# Side-chain swaps in a minibinder against a bacterial NIPSNAP domain-containing protein

The starting design is a 78-residue minibinder that lays its first helix across a helical face of a bacterial NIPSNAP domain-containing protein, with its third helix alongside. All structures and effects on binding described here come from computation rather than experiment.

Target sequence: MNHYLIELYTPNAAWKGLAIEERKKYLNEVGTAMSGLYEAGVKALTLSPLSPDVDQTSEHQFLAVWSFPDQDTCDALLAGIKASRWYNYFDHVNAAGKETGFLEHLDTLTTIK

Starting binder: SKKEKRKFKLKLIVELFAALFETGGDLEKAFDIAFEKMKKEAEDNPDIVERIDKEFEKAKEKFEKKQKKKKKKKKKKN

Predicted starting complex, target first:
Amino acid sequence: MNHYLIELYTPNAAWKGLAIEERKKYLNEVGTAMSGLYEAGVKALTLSPLSPDVDQTSEHQFLAVWSFPDQDTCDALLAGIKASRWYNYFDHVNAAGKETGFLEHLDTLTTIK
Amino acid sequence: SKKEKRKFKLKLIVELFAALFETGGDLEKAFDIAFEKMKKEAEDNPDIVERIDKEFEKAKEKFEKKQKKKKKKKKKKN
Repeated sequence: MNHYLIELYTPNAAWKGLAIEERKKYLNEVGTAMSGLYEAGVKALTLSPLSPDVDQTSEHQFLAVWSFPDQDTCDALLAGIKASRWYNYFDHVNAAGKETGFLEHLDTLTTIK
Repeated sequence: SKKEKRKFKLKLIVELFAALFETGGDLEKAFDIAFEKMKKEAEDNPDIVERIDKEFEKAKEKFEKKQKKKKKKKKKKN
């Protein structure tokens, strides 16, 4: 069963205070570090600006949706994000979960306290 | 086992991730730091140390090949 991570994020003042060449260097390092994670089965399903005019939406500027073959791989990406000090530069709301079946999900919603 | 091999691979990936940012993007230093750290943790098990050395050589060759491609592409644009 697939695992998923959704990230909603916005560049903060620290990121906006970096010179363009510093941003390029940092993002190049991120891209290099991601290589092993892609080989381990991390998939970027999308990396995109948020669409406008969506009901119940977030004030954040960007969306990332990731899939993983197992929890260990999801944990590895989250550990990598922390190690890069990404959150010094970007404010986040994250959500993660494991895929379930449609009927199983409806049963969960029905019986929730 | 398959599960143990996968956990080892993921740990190496995370350690490389951390070392890359510690060294400011110095890939060769990052590999050295990550593999020495993993070998230090396994120092009492020569089979694991040998496996780490083998995986280091594989990973280093793979990254060096990718780095050469990226530099060639960057030179073309410049």

Along binder helix 1, Leu10, Ile13, Val14, Phe17, Leu20 and Phe21 rest on two target segments, Tyr26 to Leu37 and Asp72 to Ser84. At one end of this nonpolar stripe, binder Arg6 forms a salt bridge with target Asp70 and hydrogen bonds to Thr73 and the Ala40 backbone. At the other, the backbone of binder Gly25 hydrogen-bonds to target Glu29. From helix 3, Lys62 pairs with target Glu39.

Each variant is built on the running best and compared with it. Swaps always refer to the binder.

## The middle of helix 1 and the adjoining helix 3

Variant 1 combines Phe17→Ile with Lys62→Ile and is expected to be a much stronger binder than the start. Ile17 keeps the phenylalanine's contacts with target Ala33, Leu37 and Gly80 but no longer reaches Met34. Ile62 gives up the salt bridge and only grazes target Glu39, while the backbone of binder Gly24 gains a hydrogen bond to target Lys25. A compact side chain at 17 may let the helices sit closer, although the two effects cannot be separated. Both swaps are carried forward.

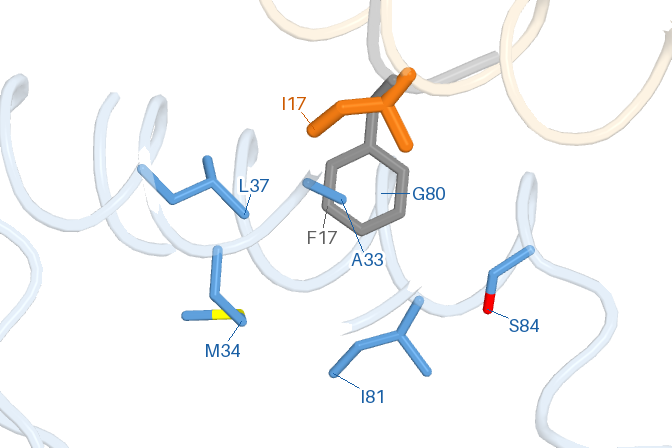
Phe17→Ile near target Ala33, Met34, Leu37 and Gly80, with the old side chain gray, the new one orange and target residues blue. Only one of the repeated predictions is pictured each time, with dashes for its possible hydrogen bonds; a bond that most other predictions lack is treated as absent in the text.

Variant 2, Lys66→Tyr, is predicted to strengthen binding. The lysine on helix 3 hardly meets target Ser35, whereas the tyrosine lies against Gly31, Thr32 and Ser35. Binder Gln67 also gains hydrogen bonds to target Asn28 and Thr32. Glycine leaves a flat patch on a helix, which a ring probably covers better than a flexible, charged chain does. Tyr66 joins the running best.

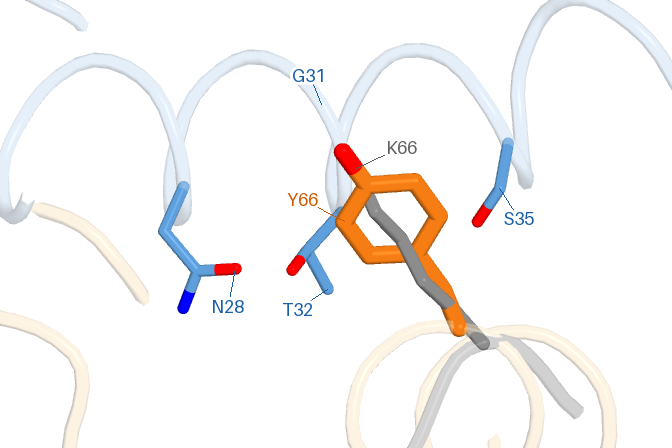
Lys66→Tyr beside target Asn28, Gly31, Thr32 and Ser35.

## Helix 1 and its neighbours, from the acidic patch to the centre

Variant 3 carries Arg6→Met, Lys9→Asn and Leu10→Ala, and it scores far below the running best. Met6 touches target Asp72 but replaces none of the arginine's bonds to Ala40, Asp70 and Thr73. Asn9 loses the lysine's faint contact with target Glu39 and Ala40. Ala10 only brushes target Asp72 and Ala76, where leucine sits against both and against Thr73. Losing polar bonds and packing at the same end of the helix plausibly explains the drop, and the swaps are discarded.

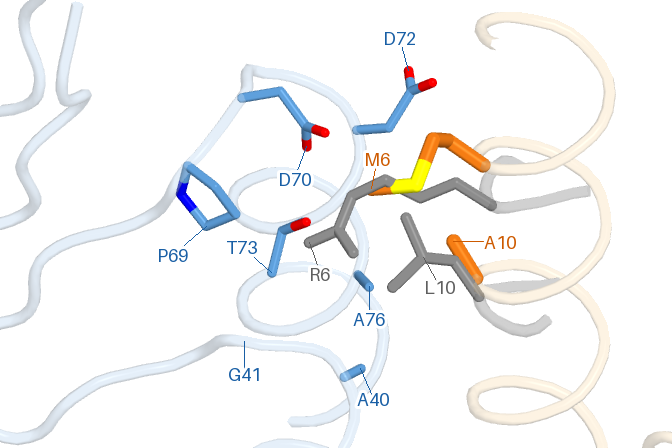
Arg6→Met and Leu10→Ala near target Ala40, Asp70, Asp72, Thr73 and Ala76.

With Ile17→Val, Ala18→Ser and Tyr66→Leu in variant 4, the modelled interaction gets much weaker. Val17 still meets target Ala33 and Gly80 but falls short of Leu37, and Ser18, like the alanine, skims Ala83. Leu66 retains only target Ser35. The binder shifts, bringing its Leu20 onto target Ala33 but losing the Gln67 hydrogen bonds and the contact of Ile62 with target Ser35. Smaller side chains at 17 and 66 may both contribute, and nothing is kept.

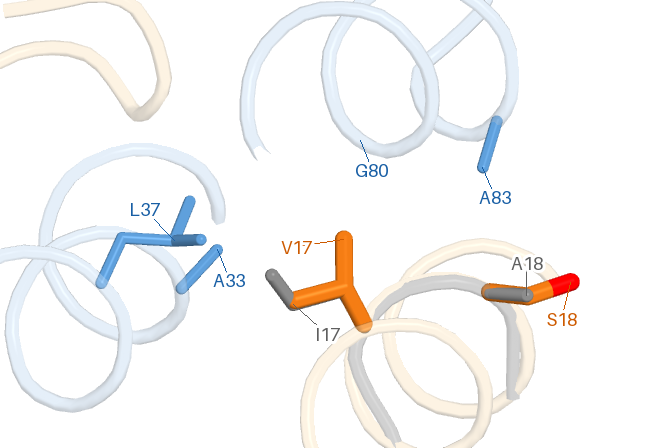
Ile17→Val and Ala18→Ser opposite target Ala33, Leu37, Gly80 and Ala83.

Variant 5, Leu10→Asn with Tyr66→His, is a far poorer predicted binder. Asn10 hydrogen-bonds to target Asp72 and still touches Ala76, but leaves Thr73. His66 covers target Thr32 and Ser35 without reaching Gly31. Binder Arg6 loses its hydrogen bonds to target Ala40 and Thr73, and Gln67 its bond to target Asn28. The new polar contact apparently does not repay these losses, so the running best stands.

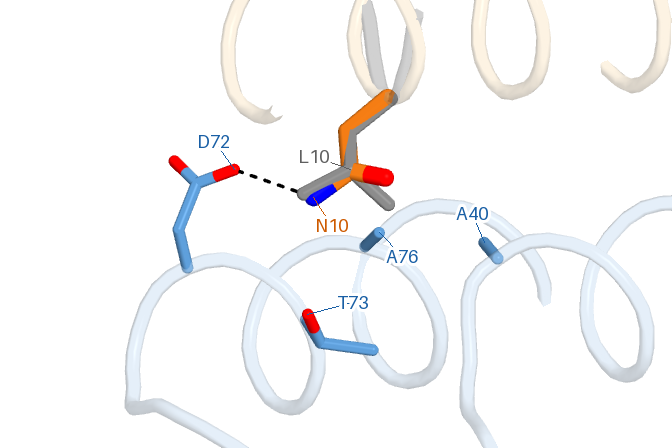
Leu10→Asn among target Ala40, Asp72, Thr73 and Ala76.

Variant 6, Ile13→Val, scores about level with the running best. Both side chains lie against target Gly36 and Leu37, which suggests that isoleucine's extra carbon adds little here. Ile13 stays.

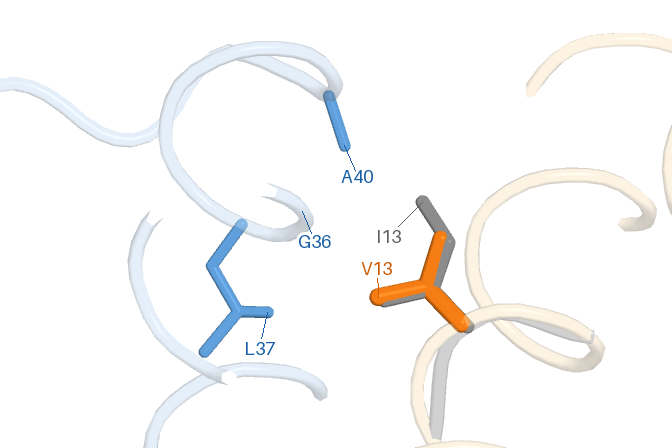
Ile13→Val facing target Gly36, Leu37 and Ala40.

## The target helix from Asn28 to Glu39

Variant 7 restores the original lysines through Ile62→Lys and Tyr66→Lys, and is expected to be a weaker binder. In the running best, Ile62 has settled against target Ser35 and Glu39. Lys62 trades that packing for the Glu39 salt bridge, and Lys66 trades the ring's coverage for a hydrogen bond to Ser35. Binder Phe63 leaves target Thr32 and Gly36, and Gln67 loses target Asn28. Exposed polar bonds compete with water, which may make them worth less than the packing they replace. Ile62 and Tyr66 remain.

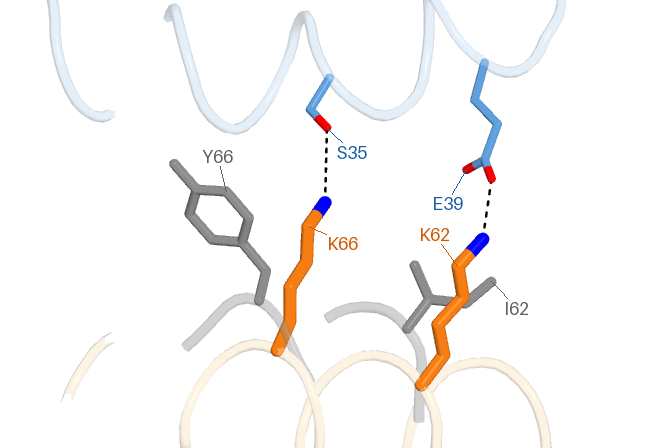
Tyr66→Lys and Ile62→Lys near target Ser35 and Glu39, with the old binder laid onto the new pose.

Leu20→Gln and Gln67→Arg, in variant 8, leave predicted binding essentially unchanged. Gln20 preserves the leucine's packing on target Glu29 and Thr32 and adds a hydrogen bond to the Glu29 backbone. Arg67 bonds to target Thr32 but not Asn28, and binder Phe63 loses target Gly36. Long polar side chains seem acceptable at this edge, though gains and losses may be cancelling. Neither swap is adopted.

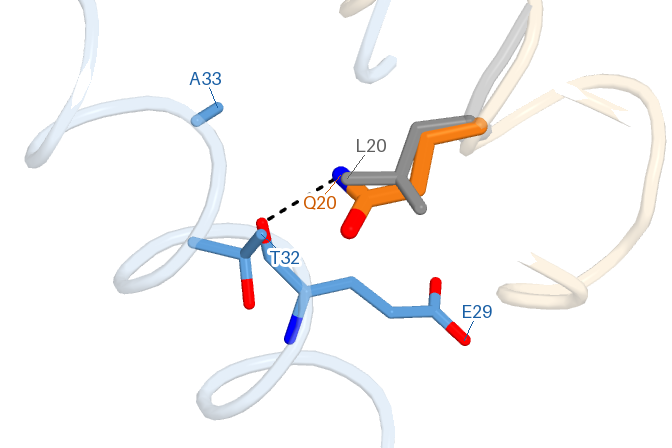
Leu20→Gln against target Glu29, Thr32 and Ala33.

## The ends of the interface and the seam between the binder helices

Variant 9 introduces Lys3→Arg, Phe63→Tyr and Lys70→Met, and the modelled interaction gets stronger. Lys3 has no lasting contact, whereas Arg3 forms a salt bridge with target Asp72. Tyr63 lies on target Thr32 and Ala33 instead of Thr32 and Gly36, and binder Leu20 now also meets Ala33. Met70 has less contact with target Asn28 than the lysine does. The added charge pair and closer packing around Ala33 are both plausible causes, with neither isolated. All three swaps enter the running best.

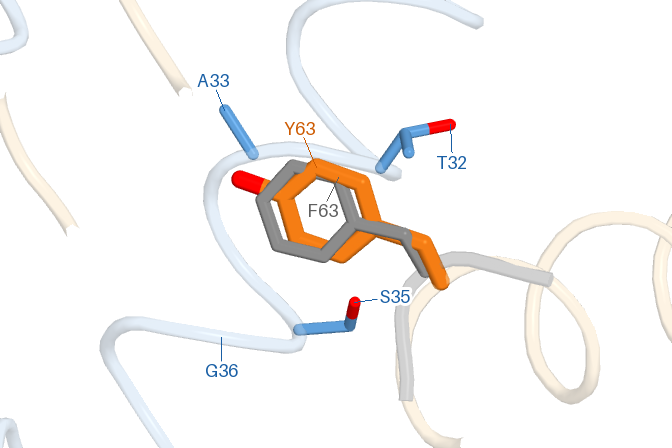
Phe63→Tyr over target Thr32, Ala33, Ser35 and Gly36.

Variant 10, with Lys7→Arg, Leu20→Ile and Lys74→Gln, is about as good a predicted binder as the running best. Arg7 adds a salt bridge to the lysine's contact with target Asp72. Ile20 keeps target Glu29 but loses Thr32 and Ala33, and binder Tyr63 also leaves Ala33. Position 74 makes no stable contact with either side chain. The salt bridge might offset the lost packing, and the set is not retained.

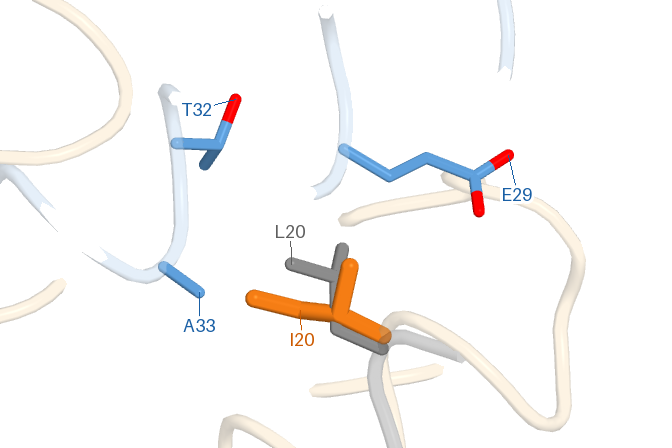
Leu20→Ile beside target Glu29, Thr32 and Ala33.

In variant 11, Arg6→Thr, Ile62→Leu and Gln67→Tyr are predicted to weaken binding sharply. Neither Thr6 nor Tyr67 holds on to the target, so the polar bonds at both positions disappear. Leu62 touches target Glu39 but not Ser35. Binder Ile13 and Tyr63 gain target Gly36, and Met70 gains target Asn28, evidently without making up the difference. As in variant 3, replacing Arg6 accompanies a large fall, again alongside other changes. The swaps are dropped.

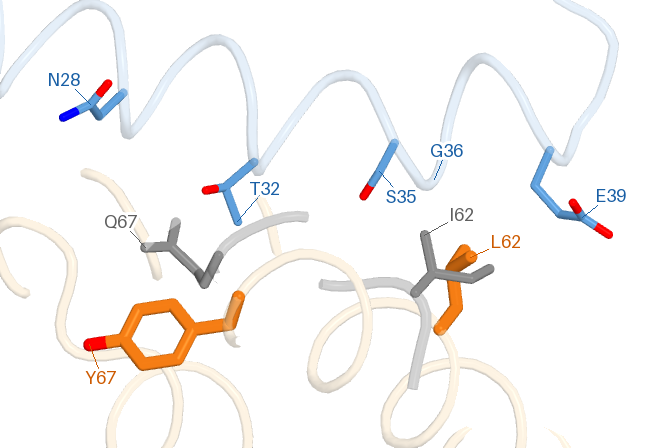
Ile62→Leu and Gln67→Tyr along target Asn28, Thr32, Ser35, Gly36 and Glu39.

Variant 12 is Leu20→Ile alone, and it scores far below the running best. Ile20 again reaches only target Glu29, abandoning Thr32 and Ala33. Binder Gln67 loses its bond to target Asn28, while Ile13 and Tyr63 gain target Gly36. Isoleucine branches next to the backbone and may lack the reach of leucine or glutamine. The same swap carries no net cost in variant 10, so its companions there may compensate, but the contacts do not fully explain the gap. Leu20 stays.

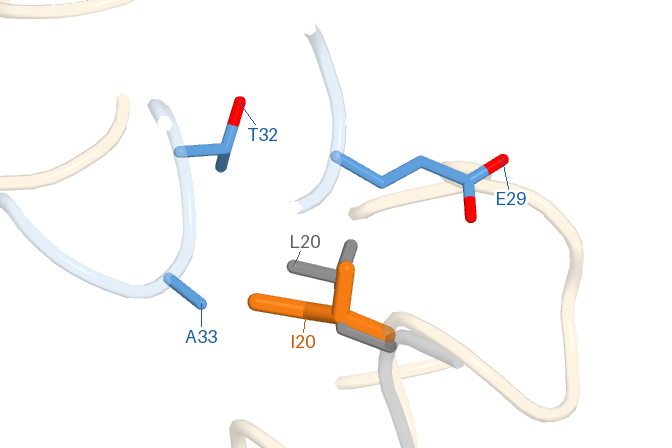
Leu20→Ile as a single swap, with target Glu29, Thr32 and Ala33.

## The helix 1 stripe and the patch around target Gly31

Variant 13 brings together Leu10→Thr, Ile17→Leu and Met70→Gln, and is expected to be a much weaker binder. Thr10 keeps target Asp72 and Ala76 but loses Thr73. Leu17 meets the same target residues as isoleucine, and Gln70, like methionine, merely skims target Asn28. Binder Phe21 gains target Ala33 and Ala83, Tyr63 moves from Ala33 to Gly36, and Arg6 loses its hydrogen bonds. The disturbance of Arg6 echoes variant 5 and points tentatively to position 10. None of the swaps is kept.

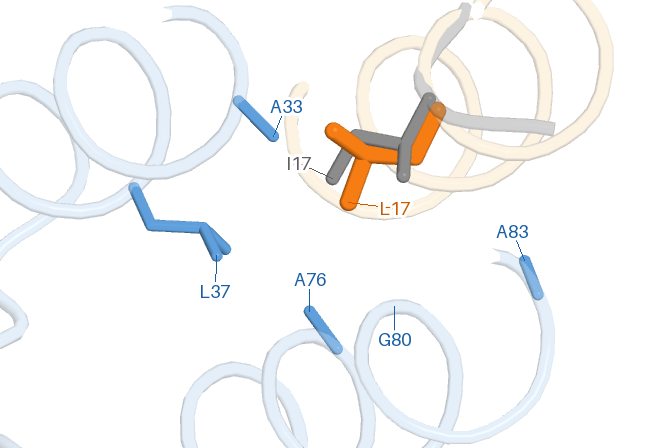
Ile17→Leu among target Ala33, Leu37, Ala76, Gly80 and Ala83.

Variant 14, Tyr66→Ala, is a poorer predicted binder. Alanine touches target Thr32 but uncovers Gly31 and Ser35, and binder Gln67 loses its bonds to target Asn28 and Thr32. Binder Tyr63 gains a hydrogen bond to the target Ala33 backbone and, with Ile13, contacts Gly36, but this appears insufficient. The result mirrors variant 2 and suggests that the ring both covers the patch and helps position Gln67. Tyr66 is retained.

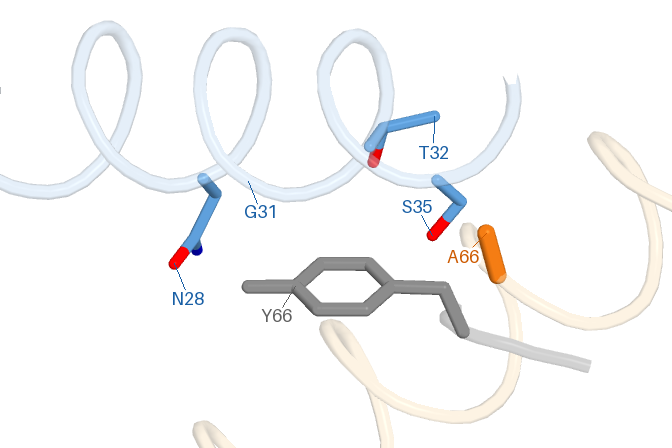
Tyr66→Ala above target Asn28, Gly31, Thr32 and Ser35.

For variant 15, comprising Leu10→Tyr, Ile62→Lys and Gln67→Leu, the modelled interaction gets far weaker. Tyr10 extends the leucine's contacts to target Ala40 and hydrogen-bonds to Thr73, while binder Arg6 loses its bonds to those same residues, as though displaced. Lys62 regains the target Glu39 salt bridge but leaves Ser35, and Leu67 cannot replace the glutamine's hydrogen bonds. Binder Tyr66 gains a bond to the target Gly31 backbone, and Tyr63 loses target Ala33. The new contacts seem to come at the expense of more useful ones, and the variant is set aside.

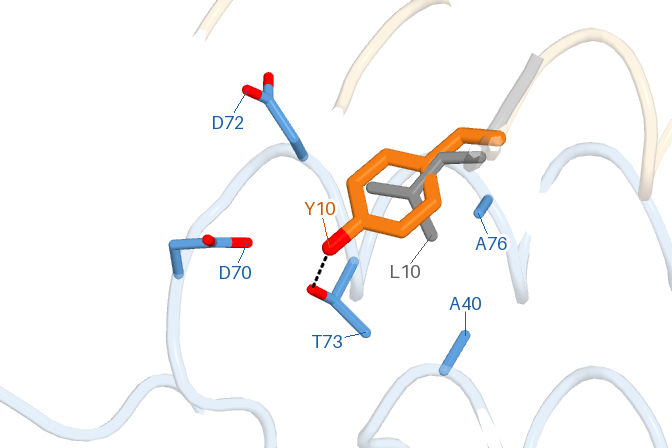
Leu10→Tyr near target Ala40, Asp70, Asp72, Thr73 and Ala76.

Variant 16 pairs Lys7→Arg with Tyr66→Ala and scores below the running best. Arg7 again forms its salt bridge with target Asp72, and the other changes repeat those of variant 14, including the lost Gln67 bonds. The similar outcome suggests that Arg7 adds little here, which casts doubt on its role in variant 10. Neither swap is carried forward.

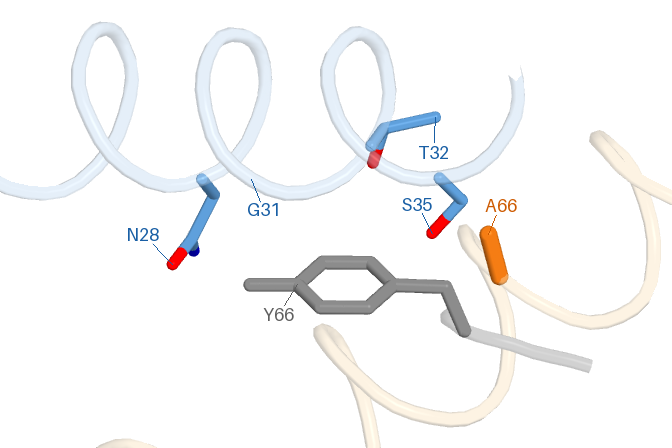
Tyr66→Ala in the paired variant, with target Asn28, Gly31, Thr32 and Ser35.

## The complete interface

The overall best is variant 9, which differs from the start by Lys3→Arg, Phe17→Ile, Lys62→Ile, Phe63→Tyr, Lys66→Tyr and Lys70→Met. It is expected to be a much stronger binder than the starting design, and its interface is modelled with confidence.

Final binder: SKREKRKFKLKLIVELIAALFETGGDLEKAFDIAFEKMKKEAEDNPDIVERIDKEFEKAKEIYEKYQKKMKKKKKKKN

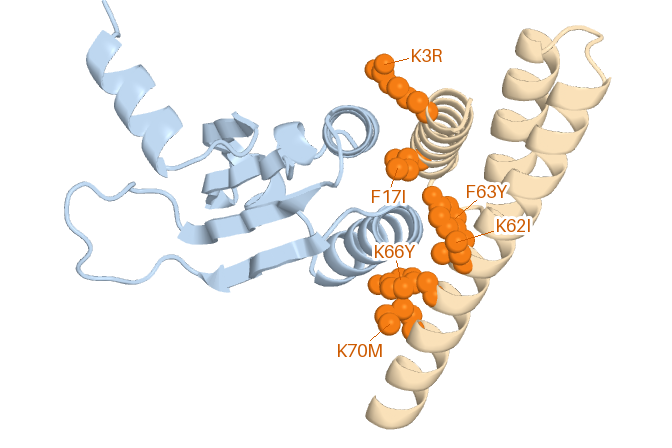
The final complex, with the target pale blue, the binder pale orange and side chains that differ from the start as orange spheres.

The predictions favor a nonpolar stripe on helix 1, fitted to the target's alanine- and glycine-rich face. It has leucine at 10, isoleucine or valine at 13, isoleucine at 17 and leucine at 20, with the unvaried Val14 and Phe21. On helix 3 they favor tyrosine at 66 over target Gly31, Thr32 and Ser35, the best-isolated gain, supported by Ile62 and Tyr63. At the ends they favor polar side chains: Arg6 and probably Arg3 at target Asp70 and Asp72, and a hydrogen-bond donor such as Gln67 near target Asn28 and Thr32.

They disfavor removing the ring at 66 and placing isoleucine alone at 20. Replacing Arg6 or Leu10, or putting valine or leucine at 17, also fares badly, although these are tested only in combination. Across this face, a new salt bridge or hydrogen bond is not predicted to help when it costs close packing or disturbs the bonds already in place.